# Sequence edits in a minibinder against a Lactobacillales DUF3168 protein

The target is a DUF3168 domain-containing protein from Lactobacillales.

Target sequence: MIDLISELTTAFRTVVPESFYLKNNKETVIYPYLTFSYTGEPLAKNIKGFYLDVDIFDDNGKDNERIEQAMSQLVDFVDNDDNRIMTDELFIRFDYIKPNPIPTNSDTLQRRYAQIYVRADWRNK

Starting binder sequence: NSLSKYSEKQQYFIQGVGLLAQMAADEADPKERAKAFQEIREDIEKKAKDDPKLRDQLLKIVDDFEKSGDVRALLEAVDELMNQ

Co-folded model of the target and the binder:
């Protein structure tokens, strides 16, 4: 149970080193960074699965190559069937990712969004 | 969060309770929903057995959320607890 957030954070940090649950609370923000949150709206109606809202932020002006590369690497990570997390207590599988094809930049930051479907199973009862 | 009195591992635990509560509330079957909330309480009792204050605070957060369904209030309460 308690390892879900830490395992997800560790996994996302292999793709975007600055990855955080909900918000980036660091005093000095390093770009690009990723945040993830639970959405609660399953498309597949799988009772063992859930969705994550994932955002990547960058501060690179008109140059979108870095943030687009970060999103592409996240897509590659999720699409690689070998990426699963197995600990003594927890099994996590990333089933698929749906990036938004239209960028959602804000006036001050570059932003890209994706939804990831995740299945988690707590192994030891 | 370096300002929290809780270690990084404890912060993950506190946030994990909030996440699992949200997931429990999304269970459509009332019996399975109640079971999911009870499993969260049991895990709080086990994992926080040596810190009764933290245990009682987490149990209150879970109880309040099960009654209200207010996700914003849940996340605010978790954040406030973590940043003590």
């Amino acid at each position: 149970m308690i390892d879900l957030i830490s395992e997800l954070t560790t996994a996302f940090r292999t793709v975007v080193p600055e990855s955080f649950y909900l918000k980036n609370n660091k005093e000095t923000v390093i770009y690009p960074y990723l945040t993830f949150s639970y959405t609660g709206e399953p498309l597949a109606k799988n009772i063992k699965g859930f969705y994550l809202d994932v955002d990547i932020f960058d501060d690179n002006g008109k140059d979108n190559e870095r943030i687009e590369q970060a999103m592409s690497q996240l897509v590659d990570f999720v699409d690689n069937d070998d990426n699963r997390i197995m600990t003594d207590e927890l099994f996590i599988r990333f089933d698929y990712i749906k990036p938004n094809p239209i960028p959602t930049n804000s006036d001050t930051l570059q932003r890209r969004y994706a939804q990831i479907y995740v299945r988690a199973d707590w192994r030891n009862k | 969060n370096s300002l929290s009195k809780y270690s990084e591992k404890q912060q993950y635990f506190i946030q994990g309770v909030g996440l699992l509560a949200q997931m429990a509330a999304d269970e459509a079957d009332p019996k399975e929903r109640a079971k999911a909330f009870q499993e969260i309480r049991e895990d709080i009792e086990k994992k926080a057995k040596d810190d009764p204050k933290l245990r009682d605070q987490l149990l209150k957060i879970v109880d309040d959320f099960e009654k209200s369904g207010d996700v914003r209030a849940l996340l605010e309460a978790v954040d406030e607890l973590m940043n003590q």

All structures and binding changes here come from a model's predictions of each variant's interface, not from measurement.

## 1. M23V, I40T, D79W

The design with M23V, I40T and D79W ranks worse than the starting binder, which remains the baseline. In the baseline, binder Met23 rests against target Tyr38 and Phe50, binder Asp79 forms a salt bridge with target Lys23, and binder Ile40 has no consistent contact. Valine shortens a hydrophobic side chain and tryptophan removes a charge. Either could matter, but the variant cannot be placed reliably on the target.

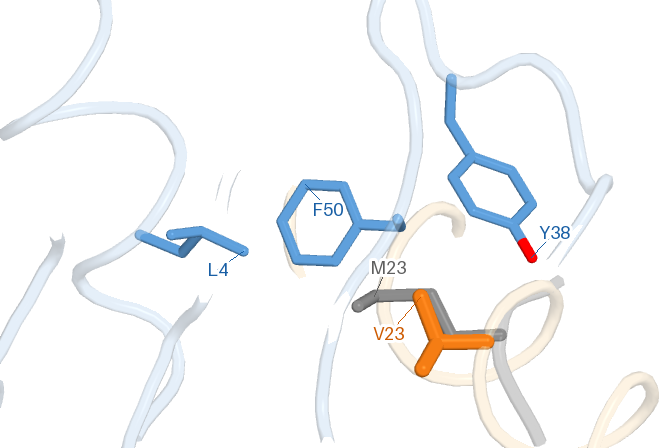
M23V near target Leu4, Tyr38 and Phe50, with the old side chain gray, the new one orange and target residues blue. Only one of the repeated predictions is pictured each time, with dashes for its possible hydrogen bonds; the text counts only contacts that most of the models share.

## 2. Q15W, L20V, I40F

Combining Q15W, L20V and I40F gives far worse predicted binding, and the edits are dropped. Before editing, binder Gln15 lies against target Tyr21, and binder Leu20 against target Met1 and Trp122. Added bulk at position 15 or lost reach at position 20 may disturb helix 1's fit, though no dependable complex is available to show this.

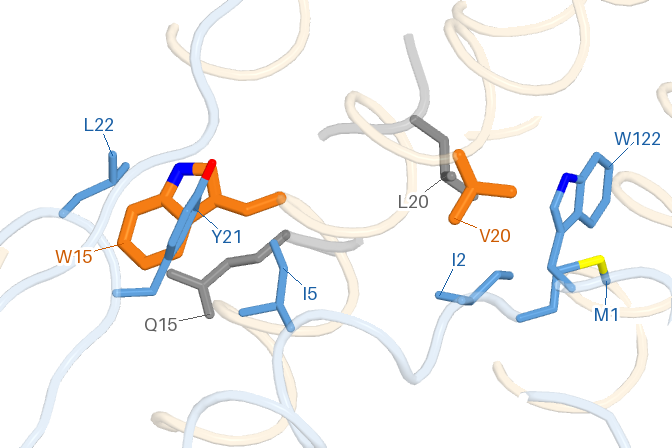
L20V and Q15W with target Met1, Ile2, Ile5, Tyr21, Leu22 and Trp122.

## 3. M23V, I40V, Q57E

With M23V, I40V and Q57E, the design underperforms heavily in silico and is set aside. Its binding position is uncertain. Of the replaced residues, only Met23 consistently touches the target, so valine may fall short of target Tyr38 and Phe50. The accompanying edits prevent a firm attribution.

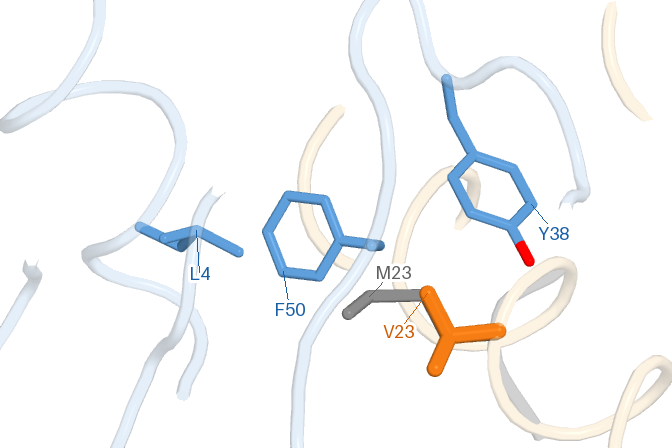
M23V beside target Leu4, Tyr38 and Phe50.

## 4. Y12L, Q22N, I40V

Y12L, Q22N and I40V together rank far worse, leaving the baseline unchanged. Binder Tyr12 originally covers target Ile5 and Ser6, while binder Gln22 meets target Tyr38. Each replacement is smaller and could loosen packing, but the modelled complex is too uncertain to identify a cause.

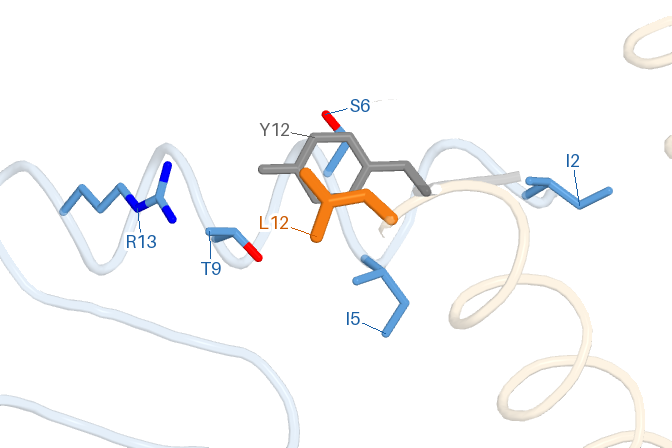
Y12L with target Ile2, Ile5, Ser6, Thr9 and Arg13.

## 5. L20Y

The L20Y design is predicted to bind better and becomes the baseline. On binder helix 1, Leu20 contacts target Met1 and Trp122. Tyr20 keeps these partners, reaches target Leu4 and hydrogen-bonds to the backbone of target Met1. Tyrosine probably suits this site because its ring covers hydrophobic side chains while its hydroxyl finds a polar partner in the main chain.

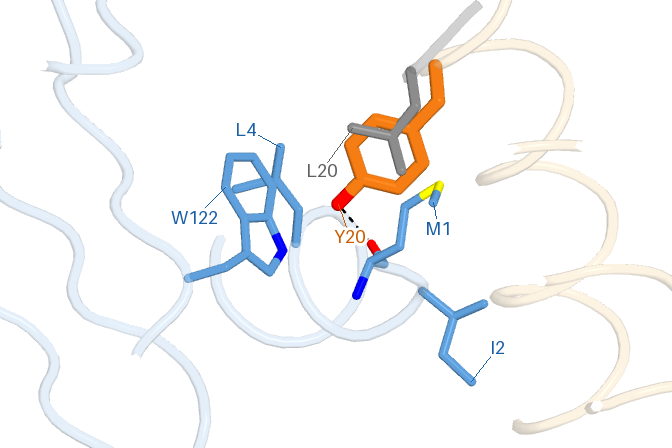
L20Y among target Met1, Ile2, Leu4 and Trp122.

## 6. Y20V

Y20V underperforms the baseline in silico, so Tyr20 stays. Valine touches target Met1 and Ile2 but gives up Leu4, Trp122 and the backbone hydrogen bond. Elsewhere, binder Tyr12 gains packing with target Thr9 and a hydrogen bond to target Arg13, and binder Val17 meets target Ile2. These additions apparently do not make up for the missing tyrosine.

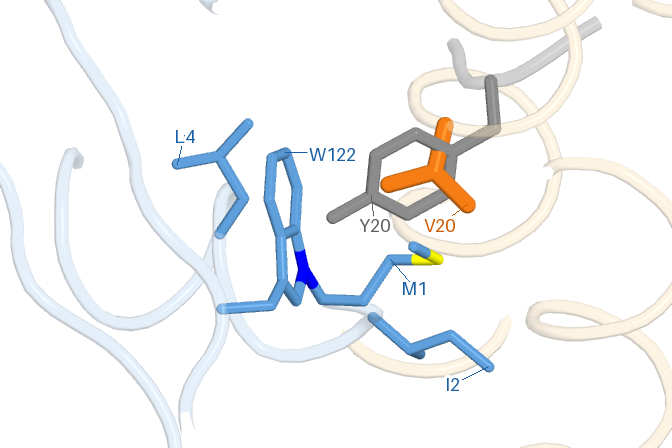
Y20V among target Met1, Ile2, Leu4 and Trp122.

## 7. Y12L, Y20L, M23L

The design carrying Y12L, Y20L and M23L ranks far worse and is not retained. The edits affect binder contacts along helix 1: Tyr12 with target Ile5 and Ser6, Tyr20 with target Met1, Leu4 and Trp122, and Met23 with target Leu4, Tyr38 and Phe50. No reliable arrangement emerges, suggesting that hydrophobicity alone cannot replace the shapes and hydrogen bonding of these side chains.

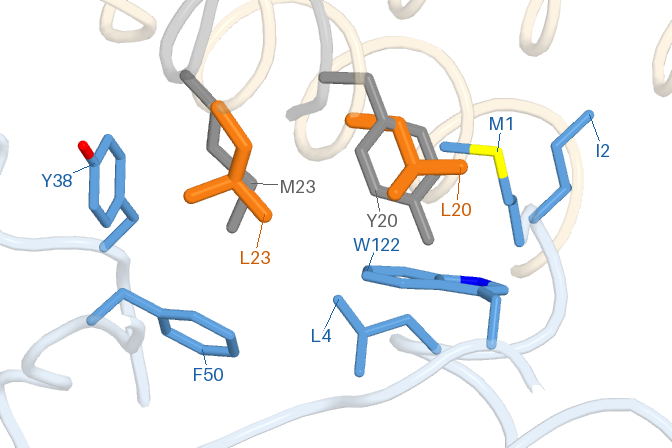
Y20L and M23L with target Met1, Ile2, Leu4, Tyr38, Phe50 and Trp122.

## 8. G16S

G16S leaves predicted binding about the same, and the baseline keeps glycine. On helix 1, Gly16 only grazes target Ile5, and serine brushes target Asp3, Leu4 and Ile5. The site seems to admit a small side chain without gaining useful packing in this background.

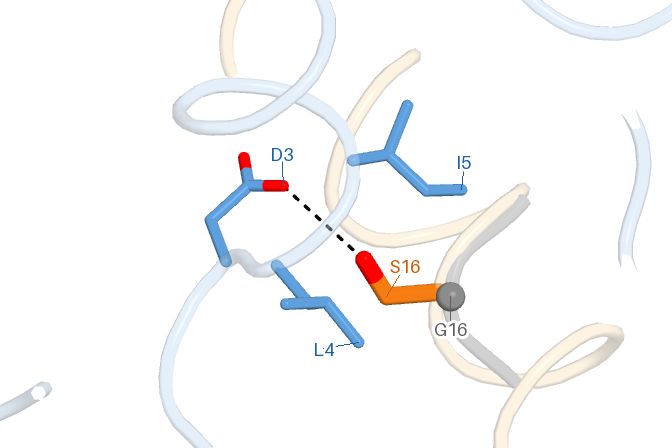
G16S near target Asp3, Leu4 and Ile5.

## 9. Y12L

On its own, Y12L ranks worse and is not adopted. Binder Tyr12 sits against Ile5 and Ser6 of the target's N-terminal helix, whereas leucine only skims those residues and Ile2. The smaller side chain probably covers this surface less fully than the ring does.

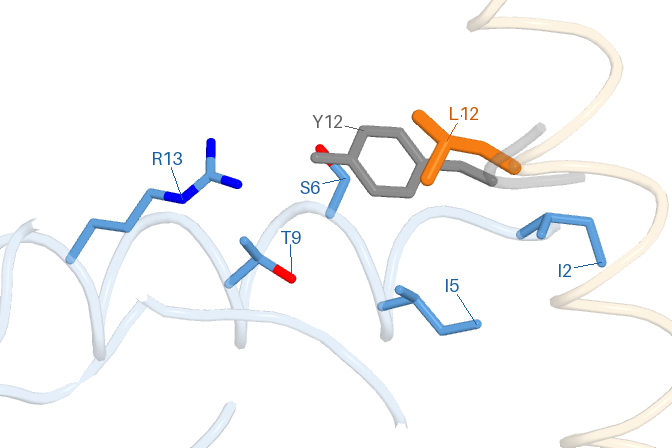
Y12L beside target Ile2, Ile5, Ser6, Thr9 and Arg13.

## 10. E8L, Y20Q, M23F

E8L, Y20Q and M23F yield a design predicted to bind far worse, and the baseline stands. Binder Glu8 has only marginal contact with target Arg13, while Tyr20 and Met23 engage the hydrophobic surface around target Leu4. Losing the ring at position 20 or forcing one in at position 23 could be responsible, but the variant's placement is unresolved.

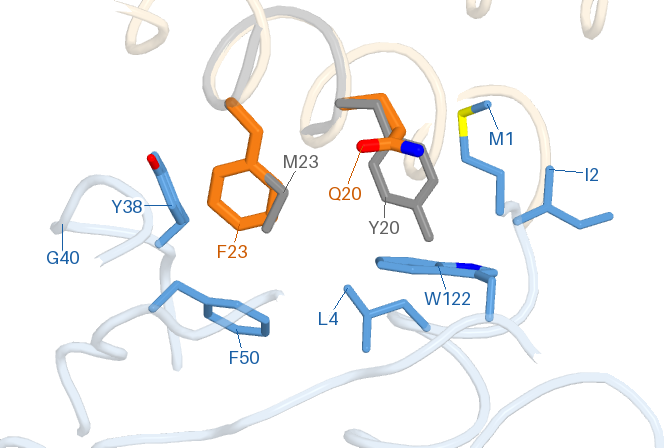
Y20Q and M23F, overlaid on the earlier design's pose, with target Met1, Ile2, Leu4, Tyr38, Gly40, Phe50 and Trp122.

## 11. K46E

K46E ranks about level with the baseline and is not carried forward. Neither side chain at this helix 2 position holds a target contact, which may be why charge reversal is tolerated. Binder Tyr20 gains a hydrogen bond to the backbone of target Leu4, while binder Phe13 and Asp26 lose packing with target Ile2 and Tyr38, respectively.

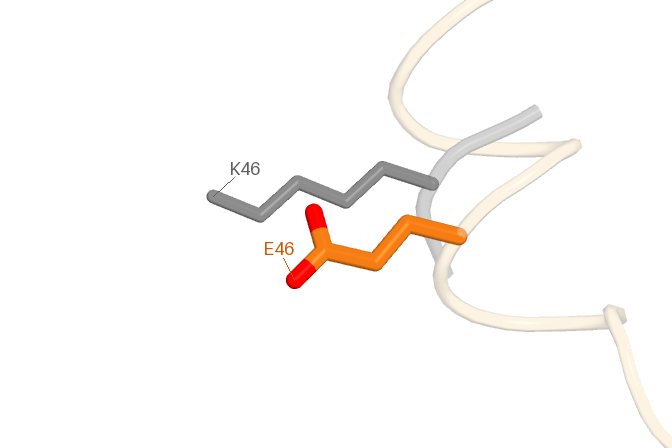
K46E, with no target residue near enough to draw.

## 12. Y12L, G16S, D56Q

Together, Y12L, G16S and D56Q outperform the baseline in silico, and all are carried forward. Binder Leu12 retains the tyrosine's contacts with target Ile5 and Ser6 and adds Ile2. Binder Ser16 nestles against target Met1 and Ile2, whereas glycine only grazes Ile5. Position 56, on helix 3, has no persistent contact before or after.

Separately, Y12L ranks worse and G16S is neutral. They may cooperate by seating helix 1 differently against the target's N terminus, although a contribution from D56Q cannot be excluded.

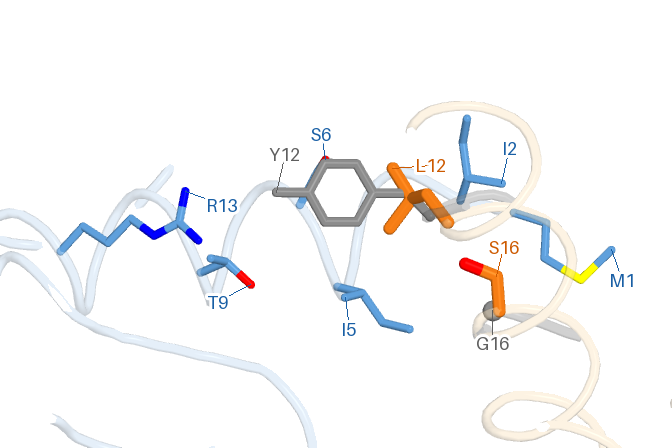
Y12L and G16S with target Met1, Ile2, Ile5, Ser6, Thr9 and Arg13.

## 13. L3S, A34E, K60E

Predicted binding is essentially unchanged by L3S, A34E and K60E, which are not kept. These binder positions lie in a loop, helix 2 and helix 3, respectively, and none engages the target steadily in either design. A salt bridge appears between binder Glu39 and target Lys125 without evident benefit.

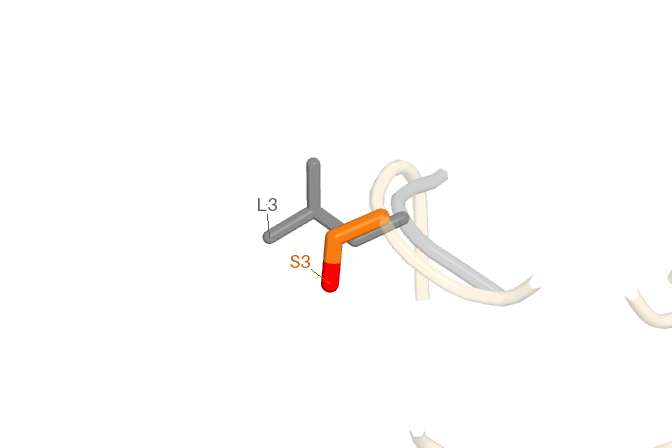
L3S, with no target residue close enough to show.

## 14. Y20L

The reversion Y20L ranks far worse, so tyrosine is retained. Leucine contacts target Met1, Ile2 and Trp122 but misses Leu4. It also lacks the hydrogen bonds that Tyr20 makes in this baseline, to the Met1 backbone and Trp122.

Packing is also lost between binder Leu12, Ser16 and Asp26 and target Ile5, Met1 and Glu41, respectively. New interactions, including a salt bridge from binder Glu8 to target Arg13, do not compensate. Tyr20 thus appears to help position the rest of helix 1.

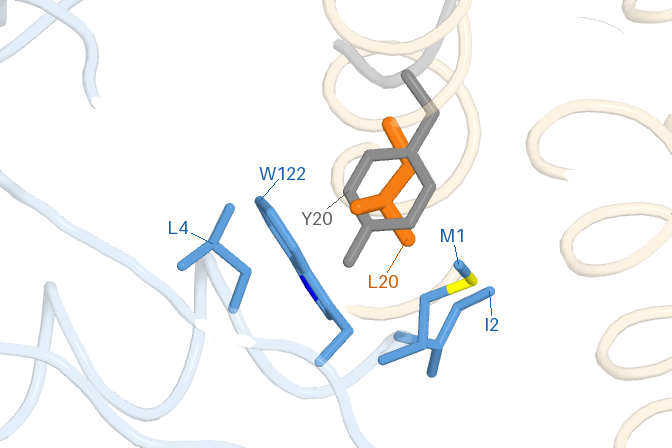
Y20L among target Met1, Ile2, Leu4 and Trp122.

## 15. K47Y, D51N, V78A

With K47Y, D51N and V78A, the design is predicted to bind better and becomes the baseline. Binder Lys47, on helix 2, lightly touches target Met1 and Ile2, while Tyr47 holds no regular contact. Loop position 51 and helix 4 position 78 have none in either design. Elsewhere, binder Lys9 gains packing with target Ile2, and binder Phe13 with target Met1. The edited residues' own contacts do not explain the gain, which may be indirect.

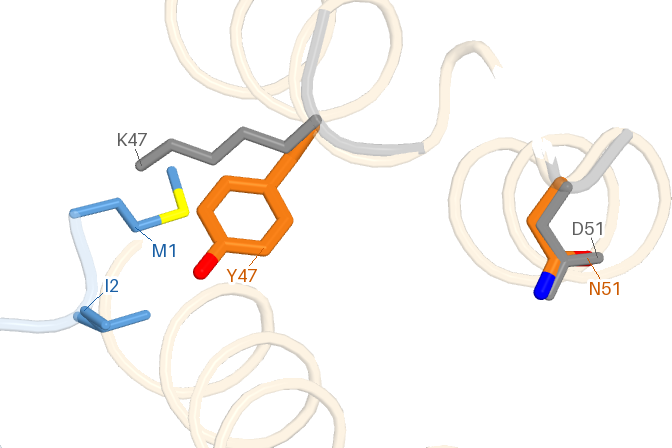
K47Y and D51N with target Met1 and Ile2.

## 16. S16A, Y20L, Y47K

The combination of S16A, Y20L and Y47K underperforms by a wide margin in silico and is discarded. It alters binder Ser16, which adjoins target Met1 and Ile2, and removes the hydrogen bonds of binder Tyr20. The new contacts cannot be assigned with confidence. Design 14 suggests that Y20L could suffice for the decline, leaving the other edits' effects unknown.

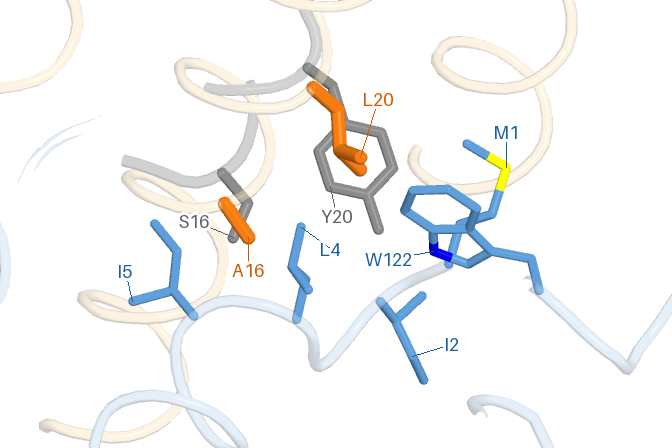
Y20L and S16A with target Met1, Ile2, Leu4, Ile5 and Trp122.

## 17. L12D, L19F, M23I

L12D, L19F and M23I rank far worse as a set, and the baseline holds. Binder Asp12 makes only glancing contact where leucine fits against target Ile2 and Ile5. Binder Phe19 keeps target Leu4, Ile5 and Tyr38 and adds Tyr21, Phe50 and Leu52. Binder Ile23 retains target Tyr38 and Phe50 but loses Leu4 and Trp122. Binder Lys9 and Ser16 also lose packing with target Ile2 and Met1, respectively.

A charge beside hydrophobic residues and shorter reach at position 23 are plausible causes. The broader contact of Phe19 cannot be judged separately.

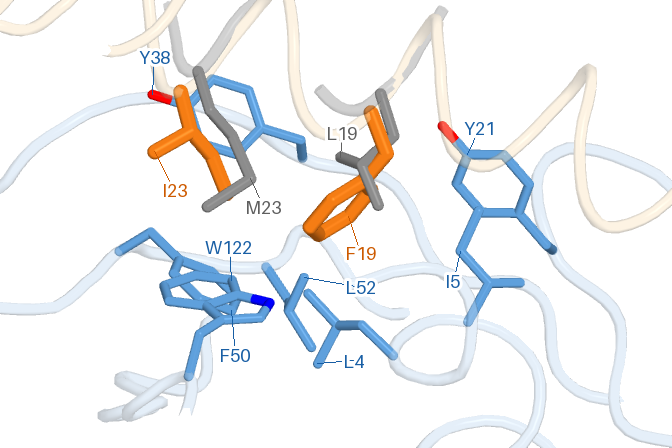
L19F and M23I with target Leu4, Ile5, Tyr21, Tyr38, Phe50, Leu52 and Trp122.

## Final design and target preferences

Design 15 is the best overall and ranks far better than the start. It carries Y12L, G16S, L20Y, K47Y, D51N, D56Q and V78A, and its interface is predicted with confidence.

Final binder sequence: NSLSKYSEKQQLFIQSVGLYAQMAADEADPKERAKAFQEIREDIEKYAKDNPKLRQQLLKIVDDFEKSGDVRALLEAADELMNQ

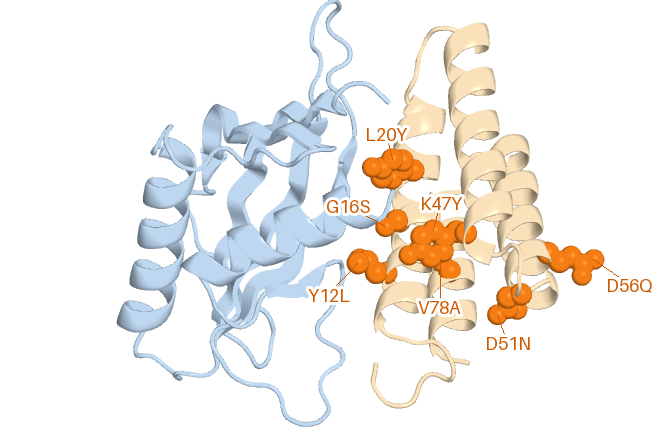
The final complex, with the target pale blue, the binder pale orange and side chains that differ from the start as orange spheres.

The predictions favor a binder helix that covers the target's hydrophobic N terminus together with Tyr38, Phe50 and Trp122. The clearest preference is tyrosine at binder position 20, combining aromatic packing with hydrogen bonds to target Met1 and Trp122. Binder Leu19 and the long, flexible Met23 extend the hydrophobic face, though their replacements are tested only in combinations. Leucine at position 12 is favored in the company of Ser16 and Gln56, but ranks below tyrosine as a lone edit.

Around this center, binder Lys9, Phe13, Ile40 and Asp43 contact target Met1 or Ile2. Polar binder residues line the edges: Gln15 meets target Tyr21, Gln22 and Asp26 meet target Tyr38, and Asp79 pairs with target Lys23.

The predictions disfavor leucine or valine at position 20. With less certainty, they also argue against replacing Met23 or placing a negative charge at position 12. Charge reversals away from the interface, as at positions 46 and 60, bring no evident predicted gain.